# Mutating a nanobody against a BYS1 domain protein

The target is a BYS1 domain protein from Pleosporales.

Target sequence: MTMIAQGRRHQNTNTKAFSFDNIRFKQYSNMLLNAITIVSLIAGAQAVGRAIVTNQCDAPIYLWSVGGSISDQKVITKDQSYSETFTKDPKSGGIALKMTTVEGGIFKPNVSQTIFAYNLDANQIWYDMTDIFGDGFAGRTMTLKPKDPACQSINWYGGKPTGGSQIKNCDASTDLELTFCTNHCLPSWCTCY

Starting nanobody, numbered sequentially along the chain: QVQLVESGGGLVQPGGSLRLSCAASGFSSSLSRIRGMGWFRQAPGQGLEAVAAISIFDGKTYYADSVKGRFTISRDNSKNTLYLQMNSLRAEDTAVYYCAALFSFAVGNPYAYDYWGQGTLVTVSS

The predicted pose of the binder on its target:
Amino acid sequence: MTMIAQGRRHQNTNTKAFSFDNIRFKQYSNMLLNAITIVSLIAGAQAVGRAIVTNQCDAPIYLWSVGGSISDQKVITKDQSYSETFTKDPKSGGIALKMTTVEGGIFKPNVSQTIFAYNLDANQIWYDMTDIFGDGFAGRTMTLKPKDPACQSINWYGGKPTGGSQIKNCDASTDLELTFCTNHCLPSWCTCY
Amino acid sequence: QVQLVESGGGLVQPGGSLRLSCAASGFSSSLSRIRGMGWFRQAPGQGLEAVAAISIFDGKTYYADSVKGRFTISRDNSKNTLYLQMNSLRAEDTAVYYCAALFSFAVGNPYAYDYWGQGTLVTVSS
Repeated sequence: MTMIAQGRRHQNTNTKAFSFDNIRFKQYSNMLLNAITIVSLIAGAQAVGRAIVTNQCDAPIYLWSVGGSISDQKVITKDQSYSETFTKDPKSGGIALKMTTVEGGIFKPNVSQTIFAYNLDANQIWYDMTDIFGDGFAGRTMTLKPKDPACQSINWYGGKPTGGSQIKNCDASTDLELTFCTNHCLPSWCTCY
Repeated sequence: QVQLVESGGGLVQPGGSLRLSCAASGFSSSLSRIRGMGWFRQAPGQGLEAVAAISIFDGKTYYADSVKGRFTISRDNSKNTLYLQMNSLRAEDTAVYYCAALFSFAVGNPYAYDYWGQGTLVTVSS
């Protein structure tokens, strides 16, 4: 059998190698006997990807994962990352990763936030970015890049949001990585580090 | 960048009806990024309670158990206006009602909502 992953998490370490899992040992051998079927099932059945936030800025970034509840504050210092496995929140629908430059910032009035929003829906991951209460990351290039190269990136050069809605979707097996003060250069005018 | 203004609150007898409105205004680029809207309420001495929400992304609606079958959330996209039709009102529905806008997909969680209105008082009393 397939084990249903526990929806409640105390730790944000669901690896891309989520292989299955403690069940019946005879069940495991049956899966091997159906090689053609196993290949078809492996093609998309197992793991969803991760939302990753990487900080390449000198100053720390403060993050909260907001879904059915609100996480404790995460502090992402220079060259560190926060990640979580995509989850389908049965009550709220989706997850908002809210980020500020100010400690405790989502609980303080008028502190600007950048939001990396995602929604796991069946085998698709929908994602978007926006700012609220101003542009707290002005001057800091932000790049949301799917690991799957067929999927569209969101690029905010100098921290400037693109106009209008930019909801994107991708197969949910991809990781989505948002990097602040990105080293990923696009045109030749961009300074790489 | 988004302003929300509630209207339609007031005094009503038990069993009565009331319709709340919430007008959203601001830059068109900000308004186009709203992903959900909701109604929340706070009775004296109580915490904030989610009443109803609607996802603009997929059209799904969400209701607190206490209001299911009595309240209906709807919106008019062309006017950026959210409504709450409240029927069969009870004394326990007395609260300040807030409209809120969401820039993520987390429609059922008040902590995910980003912009809030000033509130409109609903009093259900004989």

All structures and binding effects described here are computed predictions, not measurements.

## 1. Positions 29 and 111

The first step mutates the binder from S to Y at position 29, in CDR1, and from Y to N at position 111, in CDR3. S29 has no lasting target contact, while Y111 rests on target I70.

The predicted verdict is an improved binder, and both mutations are carried forward. The pose shifts, with N111 still on I70 and Y29 meeting target P161 and hydrogen-bonding to the backbone of target D131. Either mutation could account for the gain.

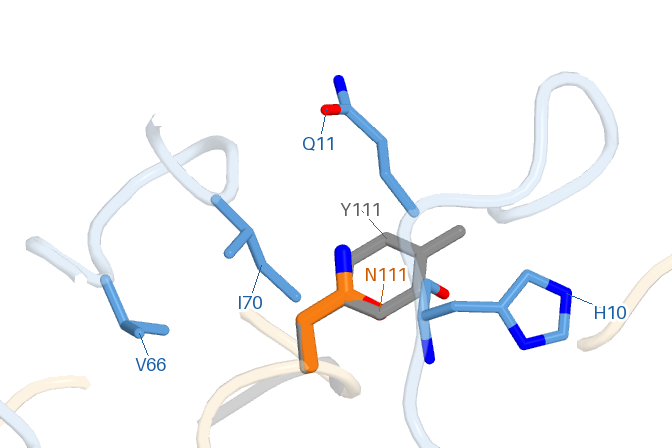
Y to N at position 111, with the old binder laid onto the new pose, the old side chain gray, the new one orange, and target H10, Q11, V66 and I70 blue. These views use one predicted model apiece and draw its polar contacts as dashes; the text goes by what most predictions agree on, which may be fewer bonds.

## 2. Position 106

The mutation is A to V at position 106, in CDR3, where alanine lies against target G94.

The mutant should bind about as well as the best design so far, so alanine stays. In a shifted pose, valine reaches target G67, S92, I95 and A96. Binder D114 gains contact with target F133, while binder N109 loses its packing against target G68. There seems to be room for valine, but no net reward.

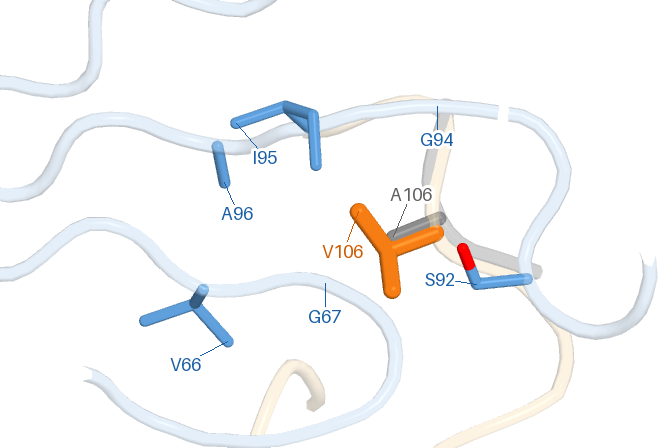
A to V at position 106, with target G67, S92, G94, I95 and A96.

## 3. Position 105

This step changes F to R at position 105, in CDR3. The phenylalanine sits among target A117, Y118, N119, W126, Y127, D128 and I167.

Against the best design so far, the variant is predicted to bind far more weakly and is dropped. It cannot be placed reliably on the target. A flexible, charged side chain probably suits this largely nonpolar strand surface poorly, even with the acidic D128 nearby.

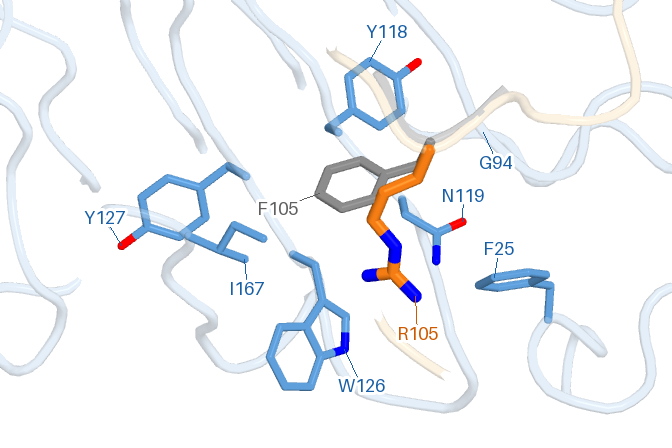
F to R at position 105, laid onto the earlier design's pose, with target Y118, N119, W126, Y127 and I167.

## 4. Positions 62 and 104

Y to T at position 62, in CDR2, accompanies S to V at position 104, in CDR3. Y62 only grazes target N22, and S104 rests on target A96.

The model indicates severely impaired binding, and neither mutation is kept. No dependable pose emerges. Branched valine may crowd the surface around A96, but its effect cannot be separated from the loss of the tyrosine.

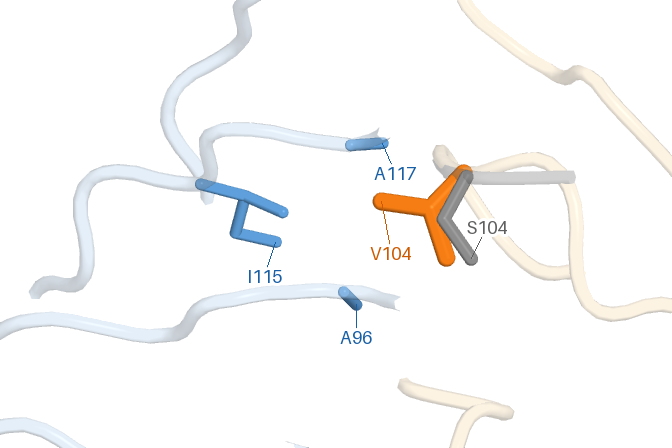
S to V at position 104, with target A96, I115 and A117.

## 5. Positions 102 and 110

CDR3 receives L to A at position 102 and P to R at position 110. L102 makes no persistent target contact, whereas P110 touches target T15.

The change is predicted to stabilize binding, and both mutations are adopted. The pose shifts, yet neither new residue holds a target contact, so the contacts do not explain the gain. Removing a bulky leucine or a rigid proline might let the loop settle differently.

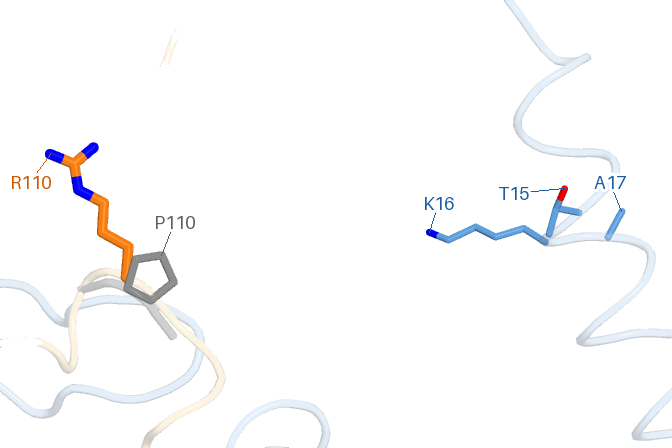
P to R at position 110, with target T15, K16 and A17.

## 6. Positions 106 and 114

This step pairs A to Y at position 106 with D to V at position 114, both in CDR3. A106 touches target S92 and G94, while D114 forms a salt bridge with target K98 and leans on target I132.

The computed verdict is a greatly impaired binder, and the pair is discarded. Its pose is uncertain. Valine cannot form the salt bridge, and tyrosine may be too large for position 106; either could be responsible.

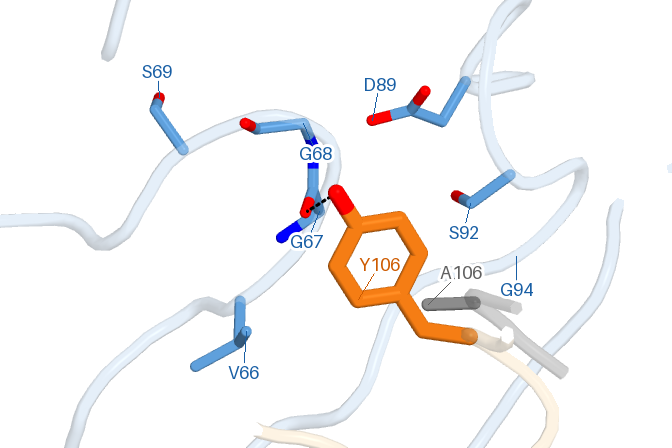
A to Y at position 106, with target V66, G67, S92 and G94.

## 7. Position 112

The mutation is A to G at position 112, in CDR3. The alanine only brushes target V66 and K98.

This mutant should bind more avidly than the best design so far, and it takes that place. Glycine has no stable target contact, but binder F105 gains a backbone-to-backbone hydrogen bond with target G94, as binder A106 eases away from that residue. The benefit is plausibly indirect, with glycine's flexibility letting the loop align its backbone with the target's.

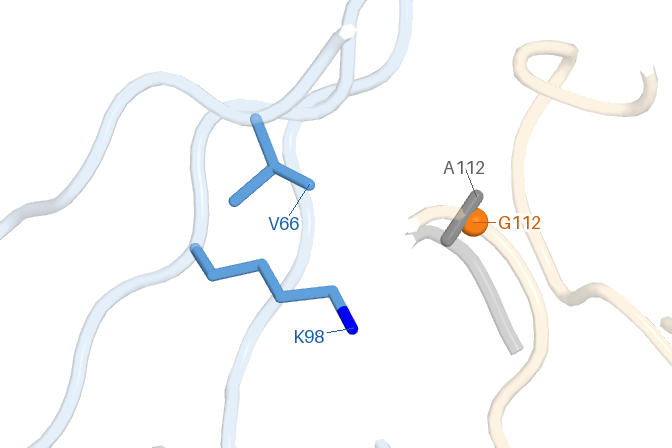
A to G at position 112, with target V66 and K98.

## 8. Position 106

A to V at position 106 returns in the updated loop, where alanine now makes only glancing contact with target V66, S92, G94 and I95.

The variant and the best design so far are predicted to bind about equally, so alanine remains. Valine settles against target G67, I95 and A96. However, binder S104 leaves A96, and binder F105 and N109 lose their hydrogen bonds to target G94 and G68, respectively. The gains and losses appear to cancel.

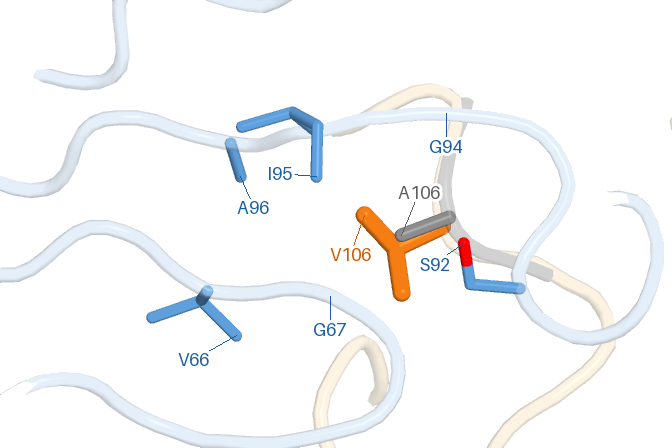
A to V at position 106, with target V66, G67, I95 and A96.

## 9. Position 29

Y to S at position 29 restores the original CDR1 residue. The tyrosine being replaced lies against target P161.

The model reports improved binding, and the reversion is kept. Serine makes no lasting target contact, so the contacts leave this result unexplained. It suggests that the gain in step 1 comes from position 111, although the binder has changed in between.

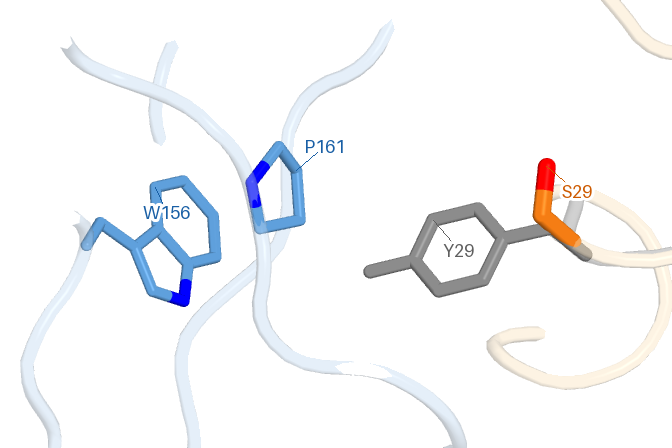
Y to S at position 29, with target W156 and P161.

## 10. Position 103

This step changes F to H at position 103, in CDR3, where the phenyl ring covers target T130 and I132.

The change is predicted to be strongly destabilizing for binding and is rejected. Histidine touches the same residues, but binder Y115 loses its packing against I132 and its hydrogen bond to target F133, and binder N111 loses its bond to target G67. Target D121 gains a salt bridge with binder K60 but also a like-charged neighbor in binder D58. A smaller, more polar ring probably makes a poorer partner for the hydrophobic I132.

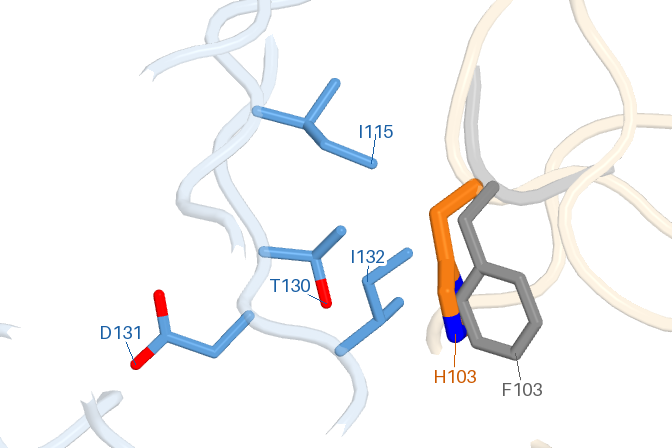
F to H at position 103, with target I115, T130, D131 and I132.

## 11. Position 104

The mutation is S to H at position 104, replacing the small side chain that rests on target A96.

The predicted verdict is a much poorer binder, so serine stays. Histidine reaches target A96 and I115, and the pose shifts. Binder N109 moves its packing from target S92 to G68, while binder G108 and N111 lose hydrogen bonds to target S92 and G67, respectively. The larger side chain may lever CDR3 out of position.

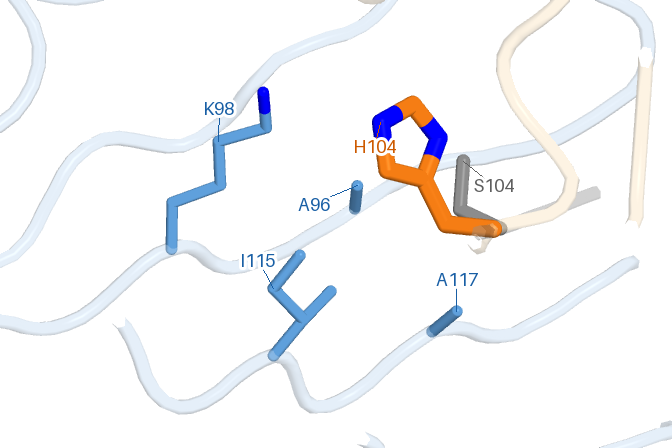
S to H at position 104, with target A96, K98, I115 and A117.

## 12. Position 105

Here the mutation is F to K at position 105. The ring occupies the target patch around Y118, W126 and I167, and the residue's backbone bonds to target G94.

The mutant should bind far less avidly than the best design so far and is set aside. No trustworthy pose is found. As with arginine, the likely cost is putting a charge where a flat hydrophobic ring fits.

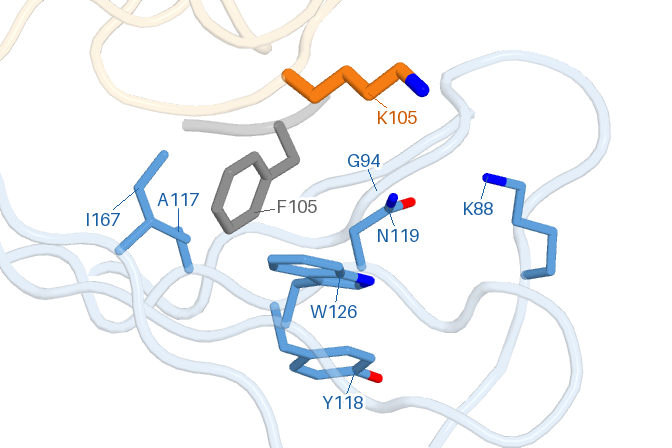
F to K at position 105, laid onto the earlier design's pose, with target G94, Y118, W126 and I167.

## 13. Positions 105 and 115

F to L at position 105 comes with Y to F at position 115, also in CDR3. F105 fills the patch just described, while Y115 lies on target I132 and F133 and hydrogen-bonds to the F133 backbone.

Compared with the best design so far, the variant is expected to bind far more weakly and is not retained. In a shifted pose, leucine keeps the ring's neighbors but loses the bond to target G94, and binder F115, lacking a hydroxyl, scarcely reaches F133. Binder F103, S104 and N109 also lose contacts, although binder R33 gains a salt bridge with target D131. Losing either the ring or the hydroxyl could explain the result.

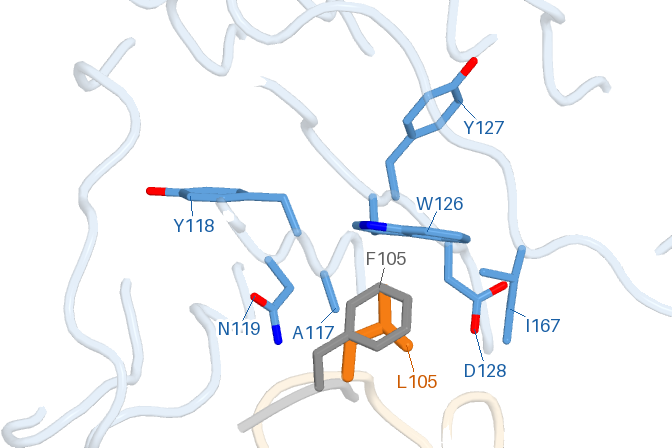
F to L at position 105, with target A117, Y118, W126, D128 and I167.

## 14. Positions 105 and 108

This step combines F to I at position 105 with G to E at position 108, in CDR3. F105 sits in its patch beside target W126, and G108 shares a backbone hydrogen bond with target S92.

Modelling gives heavily impaired binding, and both mutations are dropped. The pose is unresolved. Isoleucine may be a poor substitute for a flat ring, or glutamate may resist a backbone shape that glycine allows.

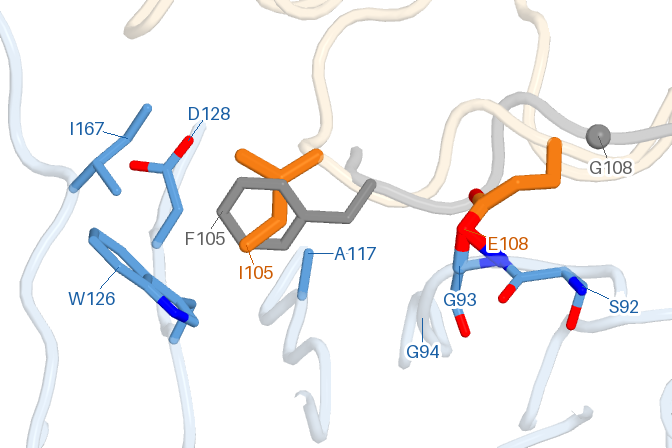
F to I at position 105 and G to E at position 108, with target S92, G94, W126 and I167.

## 15. Positions 108 and 111

The mutations are G to L at position 108 and N to Y at position 111. G108 bonds to the backbone of target S92, while N111 touches target I70 and hydrogen-bonds to the backbones of target G67 and G68.

The change is computed to destabilize binding greatly and is not adopted. The pose shifts, and L108 bonds to the backbone of target K91 instead. Y111 contacts target I70, F107 and K98 but lacks asparagine's hydrogen bonds, and binder F105 loses its bond to target G94. Either mutation may upset the loop's hydrogen-bond network.

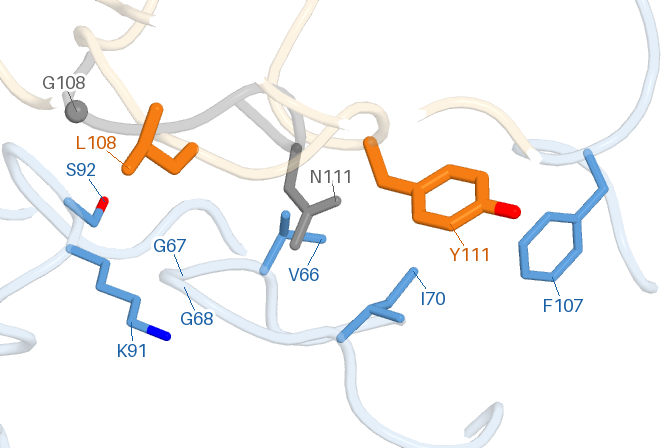
G to L at position 108 and N to Y at position 111, with target G67, G68, I70, K91, S92 and F107.

## 16. Position 107

The mutation is V to H at position 107, in CDR3, where the valine backbone hydrogen-bonds to that of target S92.

The predicted verdict is a severely impaired binder, so valine stays. Histidine only skims S92 in a shifted pose. Binder S104 loses target A96, and binder F105 loses target G94 and D128. Valine's branched side chain may help hold the backbone in a shape suited to pairing.

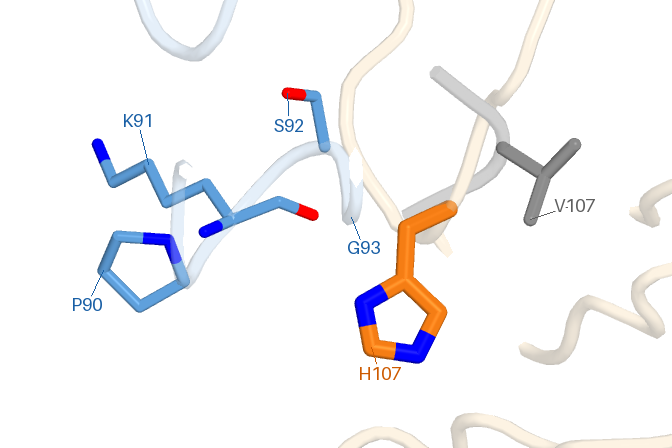
V to H at position 107, with target P90, K91, S92 and G93.

## What the target wants from a binder

The best design overall comes from step 9 and is predicted to bind far better than the start, with a confidently modelled interface. It carries L to A at position 102, P to R at position 110, Y to N at position 111 and A to G at position 112.

Final sequence: QVQLVESGGGLVQPGGSLRLSCAASGFSSSLSRIRGMGWFRQAPGQGLEAVAAISIFDGKTYYADSVKGRFTISRDNSKNTLYLQMNSLRAEDTAVYYCAAAFSFAVGNRNGYDYWGQGTLVTVSS

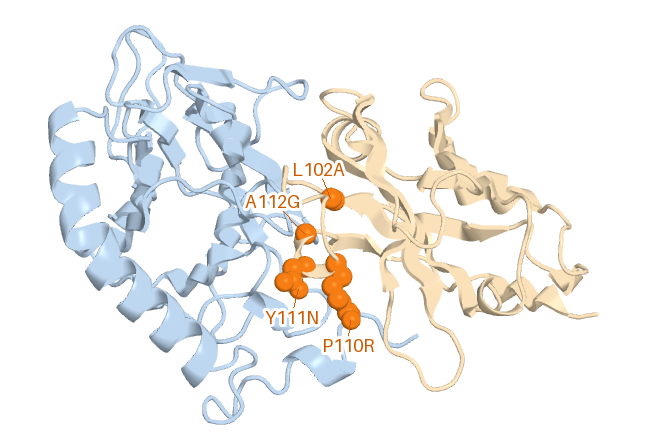
The whole final complex, with the target pale blue, the binder pale orange and side chains that differ from the start as orange spheres.

The predictions favor an interface carried by CDR3 and its aromatic side chains: F105 on the target strands around W126 and I167, F103 on target T130 and I132, and Y115 on target I132 and F133. Salt bridges join binder R35 to target D128 and binder D114 to target K98, although no step isolates their contribution or that of Y115.

They also favor a loop shaped to hydrogen-bond with the target's backbone, with V107 and G108 pairing with target S92, and N111 with target G67 and G68. Small residues suit binder positions 104 and 112, while position 106 accepts alanine or valine. The changes to avoid are a positive charge at 105, a polar ring at 103, bulk at 104, and mutations that trade the loop's backbone hydrogen bonds for new side-chain contacts.